User: What surface does the binder cover on this acyltransferase from Aliarcobacter butzleri? The binder is a 64-residue minibinder.

Target: MRNIGDNVHFPYGVIFTHKEISIGNNVRFGPYNTIGLVDFGNDILIGQYVHFLSGKNQHSYERKDIPINQQNGKQERIFIENDIWIGTGSIIMSNISKGTVVAAGSVVTKSFDEYSVIAGNPARVIKRR

Starting binder: MLKVDELLKNIVEGENGPVIDLRALSGGDVPAKDVKILFKVWESGVKTEEEAKKLIEELKKKSQ

This is the structural model for those sequences.
Amino acid sequence: MRNIGDNVHFPYGVIFTHKEISIGNNVRFGPYNTIGLVDFGNDILIGQYVHFLSGKNQHSYERKDIPINQQNGKQERIFIENDIWIGTGSIIMSNISKGTVVAAGSVVTKSFDEYSVIAGNPARVIKRR
Amino acid sequence: MLKVDELLKNIVEGENGPVIDLRALSGGDVPAKDVKILFKVWESGVKTEEEAKKLIEELKKKSQ
């Protein structure tokens, strides 16, 4: 653990799968969040059942001659910037830019410009703040 | 601050080795001090419950 700032709330059921993470100030996790290799900034609100993966390439599937569970990929650090709201049930596989709102149930596979409202599977910009 | 035995329940075997799992506590928010202790125990690489208890006691004393 590299840092935990002030006013951070750790509710029931949060799972941390990686040691080398950082959490800024005023971060509220939701119940049953799963936290991979992630650095969190400041002023972050997270709904229930939000899952942060360590990138989107944790396993390879390019080889057909061995099972997928024997094909390792690459874990990548995700950065959650400042002033973020992530809706319940979302899956986060990429960085979240400053001021982003992620609608509930979204699957975020790429990053978007600051102050975007994103939604869907895969998520896309639906409006600007 | 949680007791040593309660803290130890939060380090469980995951798919790729140990993880911190806050489900082992009896509900509510977990104090950030306790989460920091859990990460330090995890980073230490201790292998036995007895070693982990000693380390937690040291860390709790230091965090007063």

Expert: It covers the target's N-terminal region: the strand from G13 to F16 and nearby loop residues, including M1, I4, F10 and K19. The binder's second strand pairs with that strand, and its second helix lies alongside. All structures and binding outcomes here are computed, not measured.

User: The first candidate carries the binder mutations I20L, L25I and F39R. I20 pairs with target F16, L25 grazes target Y12, and F39 sits against target M1, F16, K19 and I21. Does it lose affinity?

Expert: Yes, a loss is predicted, so the starting design remains the baseline, the best so far. No reliable pose emerges. Arginine may suit the largely hydrophobic site of F39 poorly, though the mutations can't be separated.

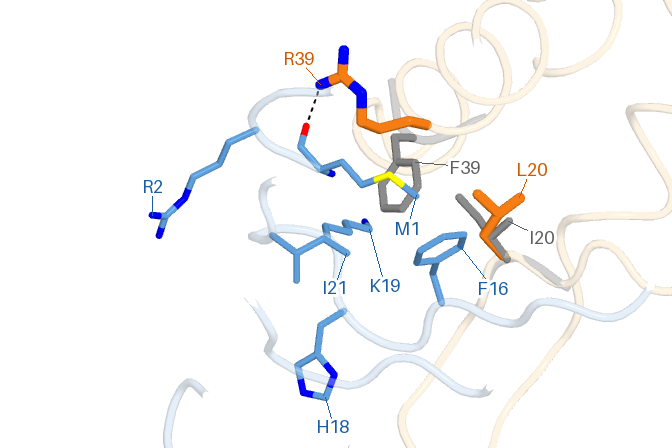
F39R and I20L near target M1, F16 and I21, with old side chains gray, new ones orange and target residues blue. Only one of the repeated predictions is pictured each time, with dashes for its possible hydrogen bonds; the description keeps to bonds found in a majority of the models.

User: What consequence does F39R have alongside V35I, where the valine touches target F10?

Expert: Predicted binding becomes much weaker, with no dependable pose. Burying a charge is again a suspect, and isoleucine might add crowding.

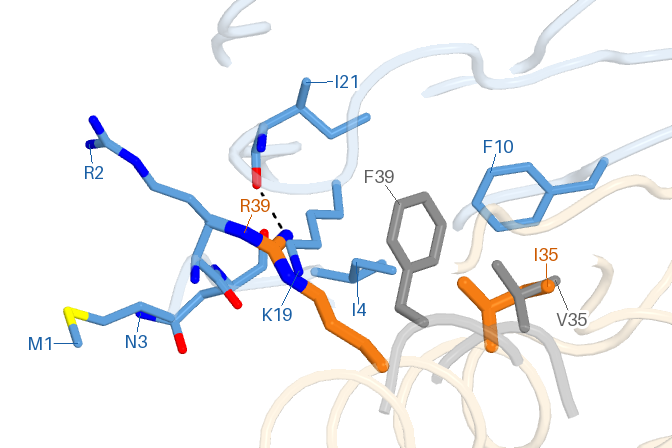
F39R and V35I near target M1, F10 and I21.

User: What affinity change is expected for V19T, G27D and W42F? V19 touches target T17, G27 skims target Y12, and W42 spans target F16 through K19.

Expert: A decrease. The binder's placement is uncertain, but a smaller ring at 42 may cover less of that stretch.

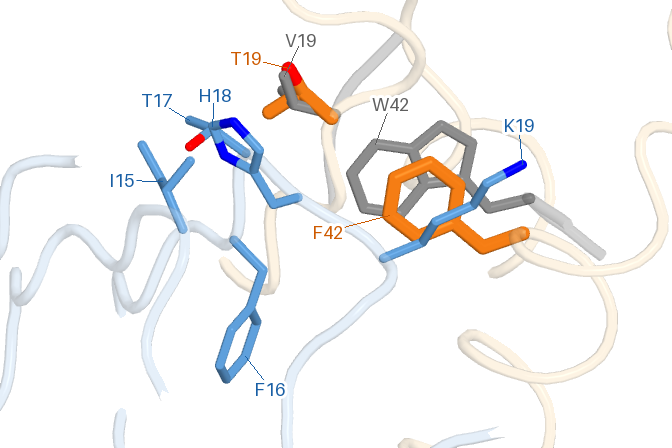
W42F and V19T near target F16, T17, H18 and K19.

User: Take D29F, W42D and E43D. D29 touches target F10, W42 covers the same stretch, and E43 hydrogen-bonds to the target's M1 backbone. Is the target held more firmly?

Expert: No, far less firmly in the prediction, which settles on no pose. Short, charged aspartates plausibly lack both tryptophan's surface and glutamate's reach.

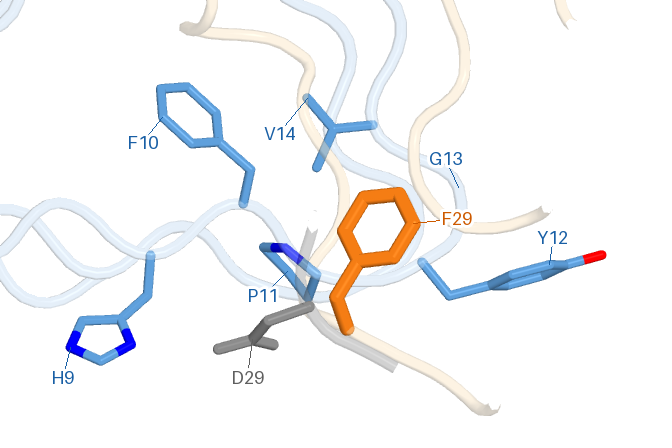
D29F near target H9, F10 and P11, with the variant laid onto the earlier pose.

User: Do D21A, L25F and D29E reduce affinity? D21 rests against target I15, L25 grazes target Y12, and D29 touches target F10.

Expert: No, they raise predicted affinity greatly, making this the baseline. E29 hydrogen-bonds to target H9, lies against H9, F10 and P11, and forms a salt bridge with R28. A21 makes only light contact and F25 nothing steady, while binder L22 gains a backbone bond to target G13. Glutamate's extra reach probably helps, but shares the credit.

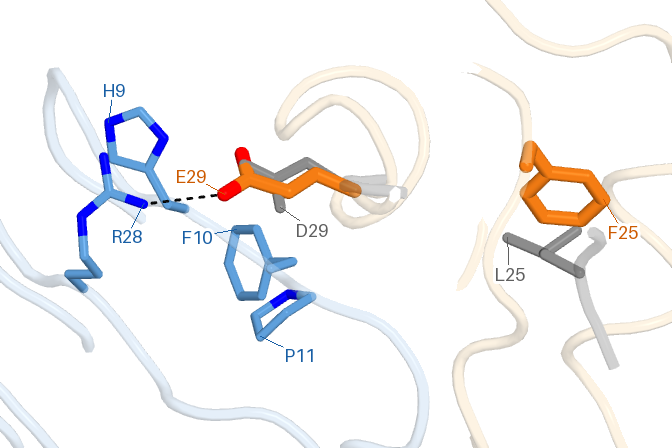
D29E and L25F with target H9, F10, P11 and R28.

User: P18 has no steady target contact, and A21 brushes target V14 and I15. After P18I and A21D, does the binder attach better?

Expert: No, it is predicted to attach far less well. I18 stays clear and D21 touches target I15 again, but binder L22 loses target F10 and its bond to G13. This suggests that alanine at 21 contributed to the previous gain, although P18I confounds the comparison.

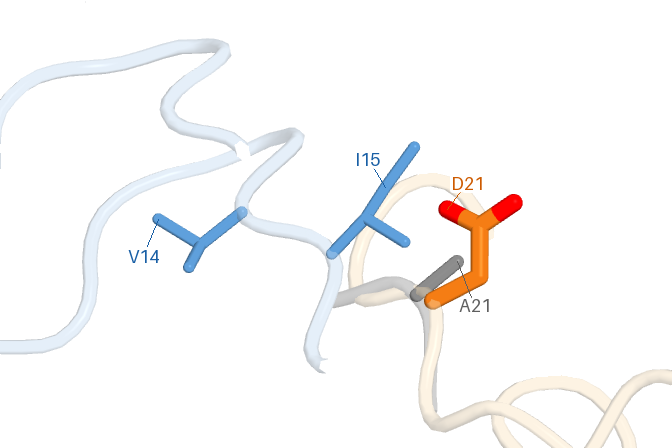
A21D beside target V14 and I15.

User: Does a candidate with I20H and R23L lose affinity? I20 pairs with target F16, and R23 just reaches target Y12.

Expert: Yes, a large loss is predicted. L23 finds target F10 and V14, but H20 and binder L22 lose their backbone bonds to the target strand. The new hydrophobic contact apparently can't repay the broken pairing.

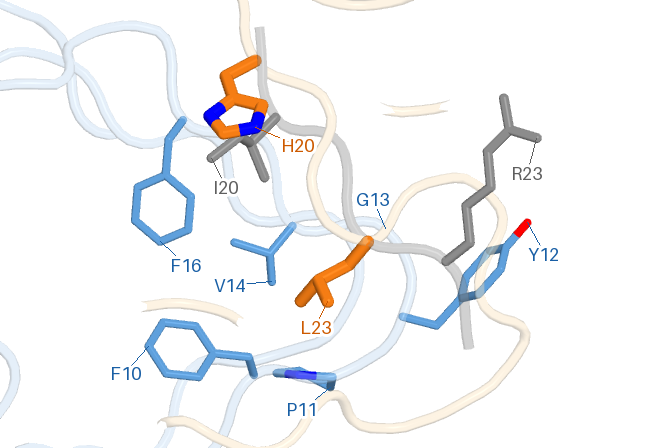
I20H and R23L near target F10, V14 and F16.

User: What consequence do A24F and V35D have? A24 touches target Y12, and V35 target F10.

Expert: Modelled binding becomes much weaker, without a trustworthy pose. A carboxylate beside the ring of target F10 is a likely cost, and F24's part is unknown.

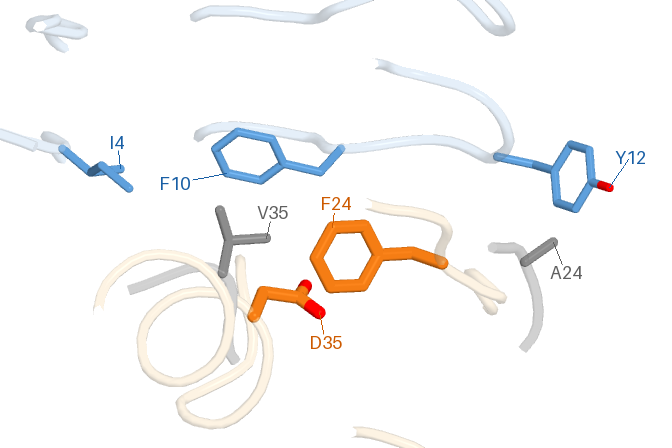
A24F and V35D near target I4, F10 and Y12, with the variant laid onto the earlier pose.

User: What change is expected from P18E and A24L? P18 is off the interface, and A24 sits against target Y12.

Expert: An increase in predicted affinity, and both are carried forward. E18 makes no steady contact, but the binder's strand slips by two residues. L24 now bonds to the backbone of target G13 and V14 and nestles against F10, V14 and F16, while binder L22 takes over target F16 from I20. Leucine probably anchors this register by filling the hydrophobic patch.

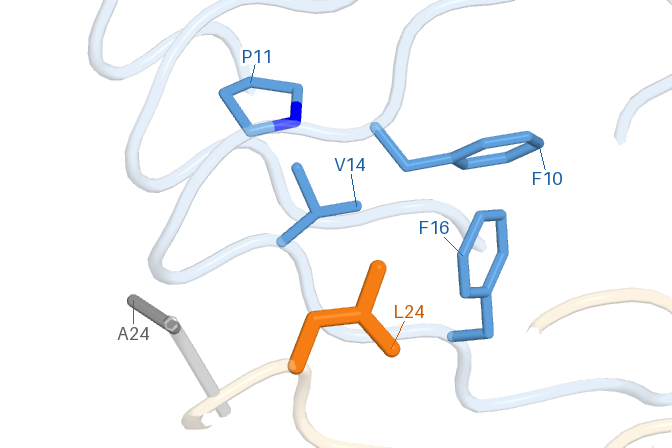
A24L with target F10, V14 and F16, with the old binder laid onto the new pose.

User: Consider R23Y, E29L and F39R. R23 now touches target I15, E29 hydrogen-bonds to target H9, and F39 keeps its original site. Is the target bound more firmly?

Expert: No, far less firmly by prediction, and no clear pose forms. Leucine can't make E29's hydrogen bond, and arginine at 39 remains suspect.

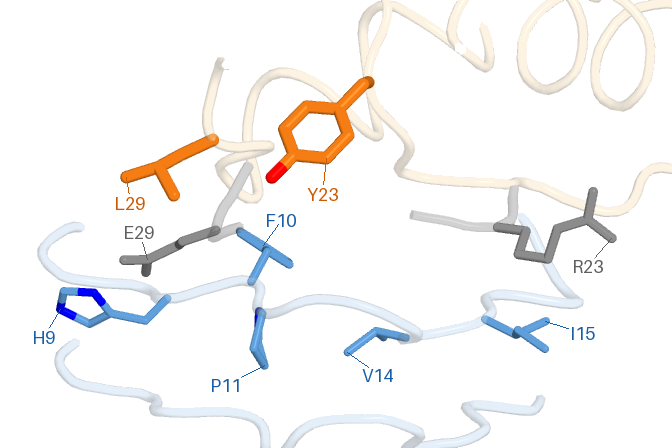
E29L and R23Y near target H9, F10 and I15, with the variant laid onto the earlier pose.

User: Do E29I and F39M reduce affinity? E29 contacts target H9 and F10, and F39 target M1, F16, K19 and I21.

Expert: Yes, the predicted reduction is large. I29 loses target H9 and only brushes F10 and P11, while M39 no longer reaches target I21. Hydrophobicity alone seems insufficient at these positions.

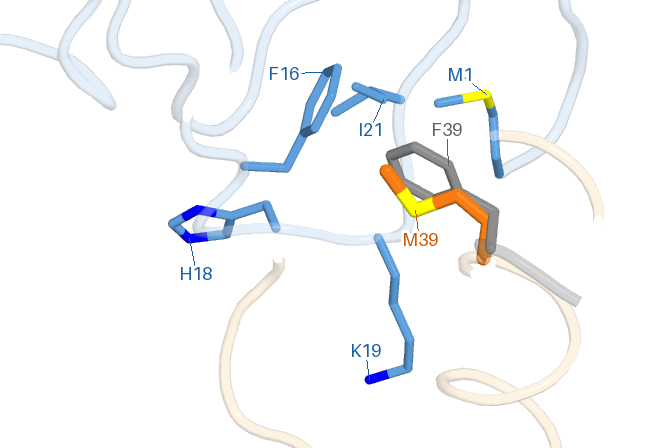
F39M among target M1, F16, K19 and I21.

User: L22 pairs with target F16, and W42 covers target F16 through K19. Does the binder attach better after L22I and W42N?

Expert: No, much less well in the prediction. I22 preserves leucine's contacts, whereas N42 keeps only target K19, so the missing indole ring is the likelier cause.

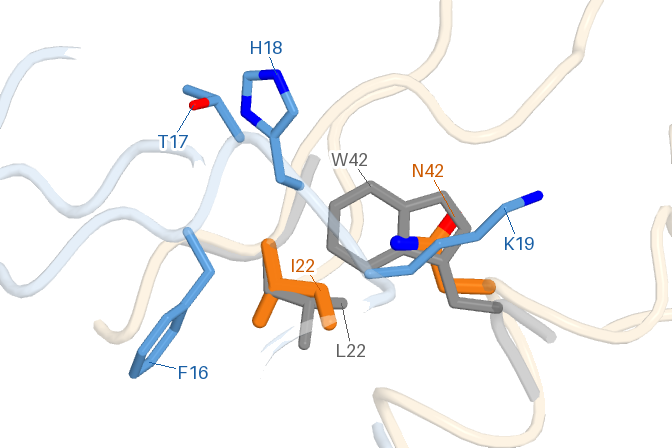
L22I and W42N near target F16, T17, H18 and K19.

User: Is affinity lost with E29L and E43Q? E29 hydrogen-bonds to target H9, and E43 bonds to the target's M1 backbone near the like-charged target E20.

Expert: Yes, predicted affinity falls. Q43 keeps the M1 bond and adds one to target E20, but L29 gives up the H9 bond and the F10 contact. Those losses may outweigh the relief of repulsion.

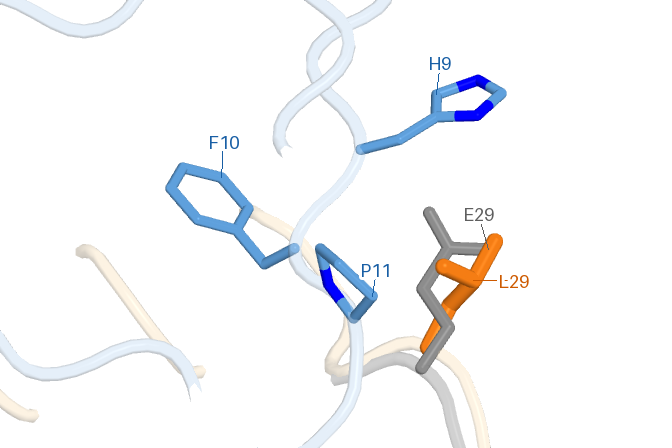
E29L beside target H9, F10 and P11.

User: What consequence follows from A32L and W42K? A32 touches target F10, and W42 target F16 through K19.

Expert: Computed binding becomes much weaker, with no credible pose. Lysine lacks tryptophan's flat face and could repel target K19, while leucine may crowd target F10.

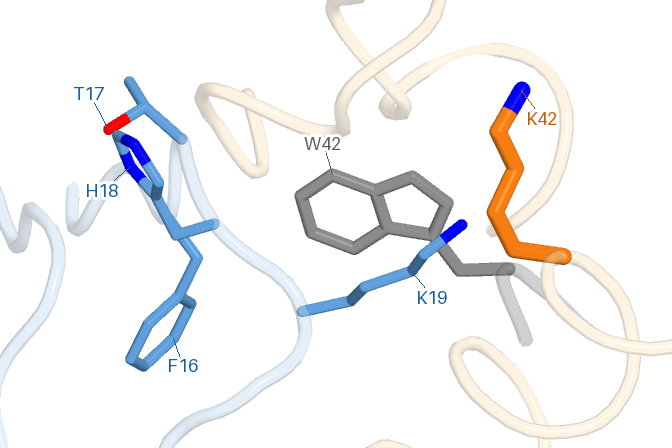
W42K near target F16, H18 and K19, with the variant laid onto the earlier pose.

User: What is the expected change for F25L and K36Y? F25 now lies against target Y12, and K36 against target I4.

Expert: An increase in predicted affinity, so this becomes the baseline. L25 only skims target Y12, and Y36 still touches target I4. The contacts don't explain the gain, though a ring may suit isoleucine better than lysine does.

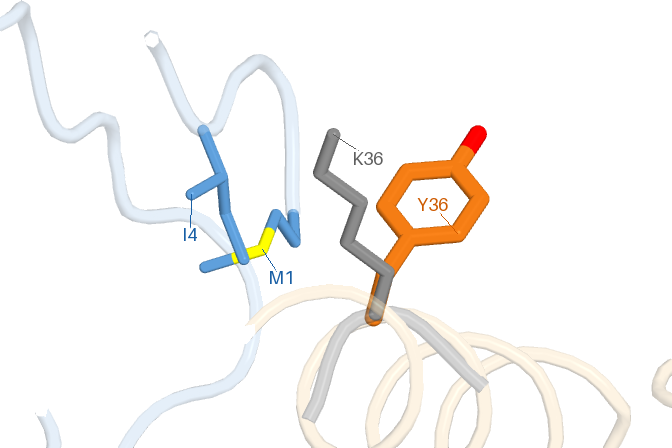
K36Y beside target M1 and I4.

User: Do L25P, E29R and E43A leave the target held more firmly? L25 skims target Y12, E29 engages target H9 and R28, and E43 bonds to target M1.

Expert: No, the prediction is far weaker and the pose unresolved. Arginine could repel target R28, alanine loses the side-chain hydrogen bond, and proline may distort the loop.

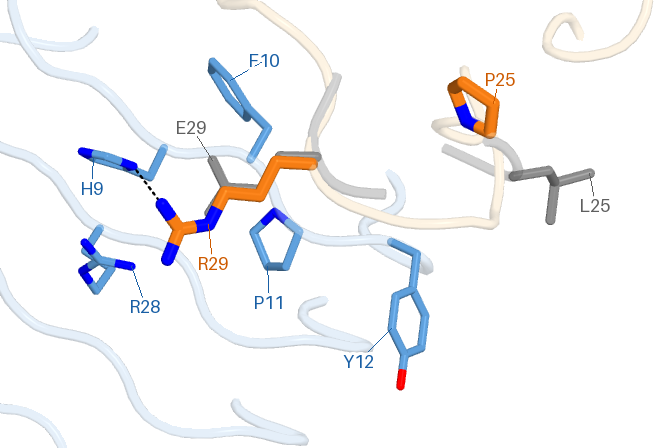
E29R and L25P near target H9, Y12 and R28.

User: Do L22A and A32R reduce affinity? L22 meets target F16 through both backbone and side chain, and A32 touches target F10.

Expert: Yes, sharply, as modelled. A22 keeps only the backbone bond. R32 reaches the backbone of target I4 and G5, but both it and binder E29 lose target F10. The new hydrogen bonds seem a poor trade for covering those aromatic rings.

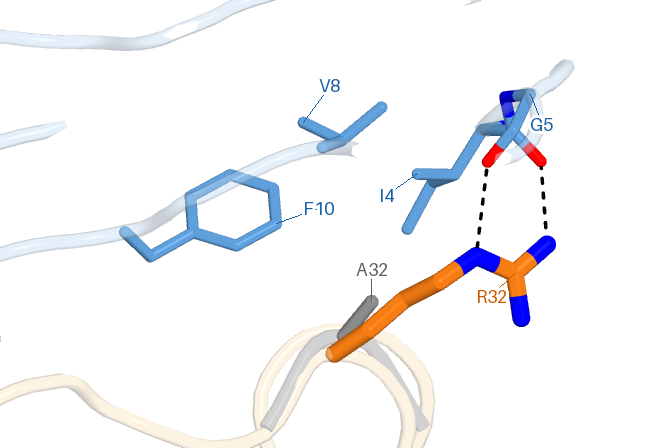
A32R near target I4, G5 and F10.

User: R23 touches target I15, and E29 engages target H9, F10 and R28. Does the binder attach better after R23I and E29K?

Expert: No, less well in the prediction. I23 retains target I15, but K29 merely rests against target H9, without the hydrogen bond or salt bridge. That points to the charge reversal.

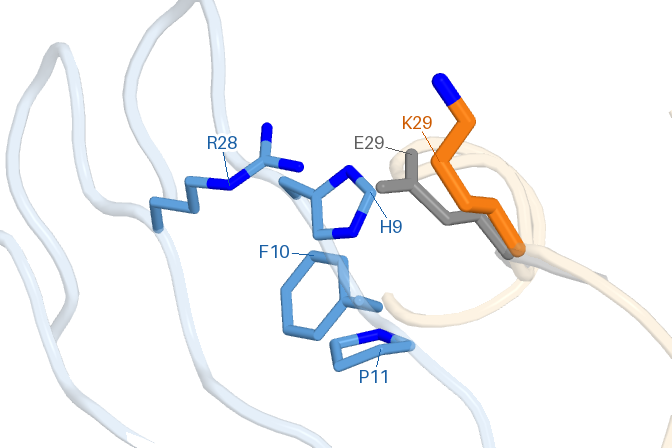
E29K near target H9, F10 and R28.

User: Does the R23N, E29I and F39N candidate lose affinity? R23 and E29 start from those same contacts, and F39 from target M1, F16, K19 and I21.

Expert: Yes, a large loss is predicted, with no convincing pose. Losing both the acid at 29 and the ring at 39 probably weakens separate anchors.

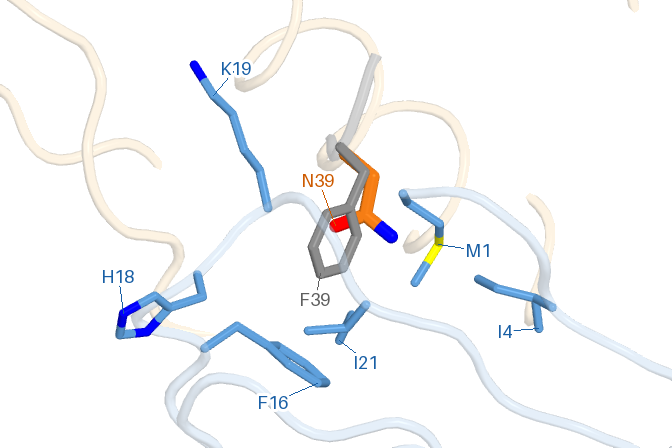
F39N near target M1, F16 and I21, with the variant laid onto the earlier pose.

User: Which design is best overall?

Expert: The one carrying P18E, D21A, A24L, D29E and K36Y, with position 25 back to leucine. It is predicted to bind far better than the start, with a confidently modelled interface.

Final binder: MLKVDELLKNIVEGENGEVIALRLLSGGEVPAKDVYILFKVWESGVKTEEEAKKLIEELKKKSQ

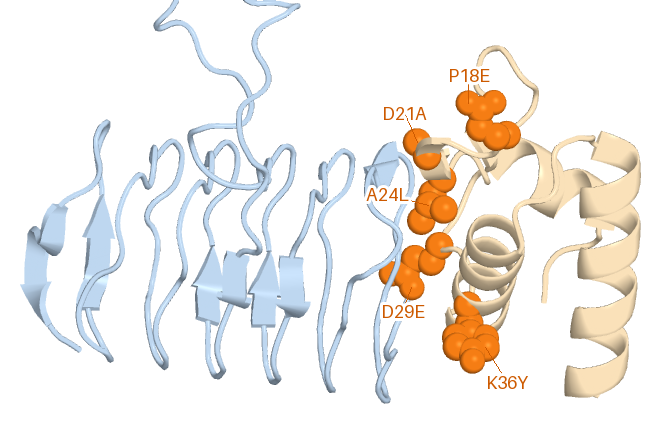
The final complex, with the target pale blue, the binder pale orange and side chains that differ from the start as orange spheres.

User: What does this target want from a binder?

Expert: The predictions favor a strand paired with target G13, V14 and F16, with leucines at binder positions 22 and 24 covering the hydrophobic patch and alanine at 21. In the binder's loop, they favor glutamate at 29, reaching target H9 and R28, and V30's backbone bond to target F10.

On the helix, they favor compact, nonpolar A32 and V35 against target F10, Y36 against I4, F39 among M1, F16 and I21, and W42 across F16 through K19. Position 43 offers a hydrogen bond to the target's M1 backbone.

Every candidate combines mutations, so individual roles are inferred. Still, the predictions argue against breaking the strand pairing, replacing the rings at 39 or 42, putting charges at 32 or 35, or making 29 hydrophobic or positive.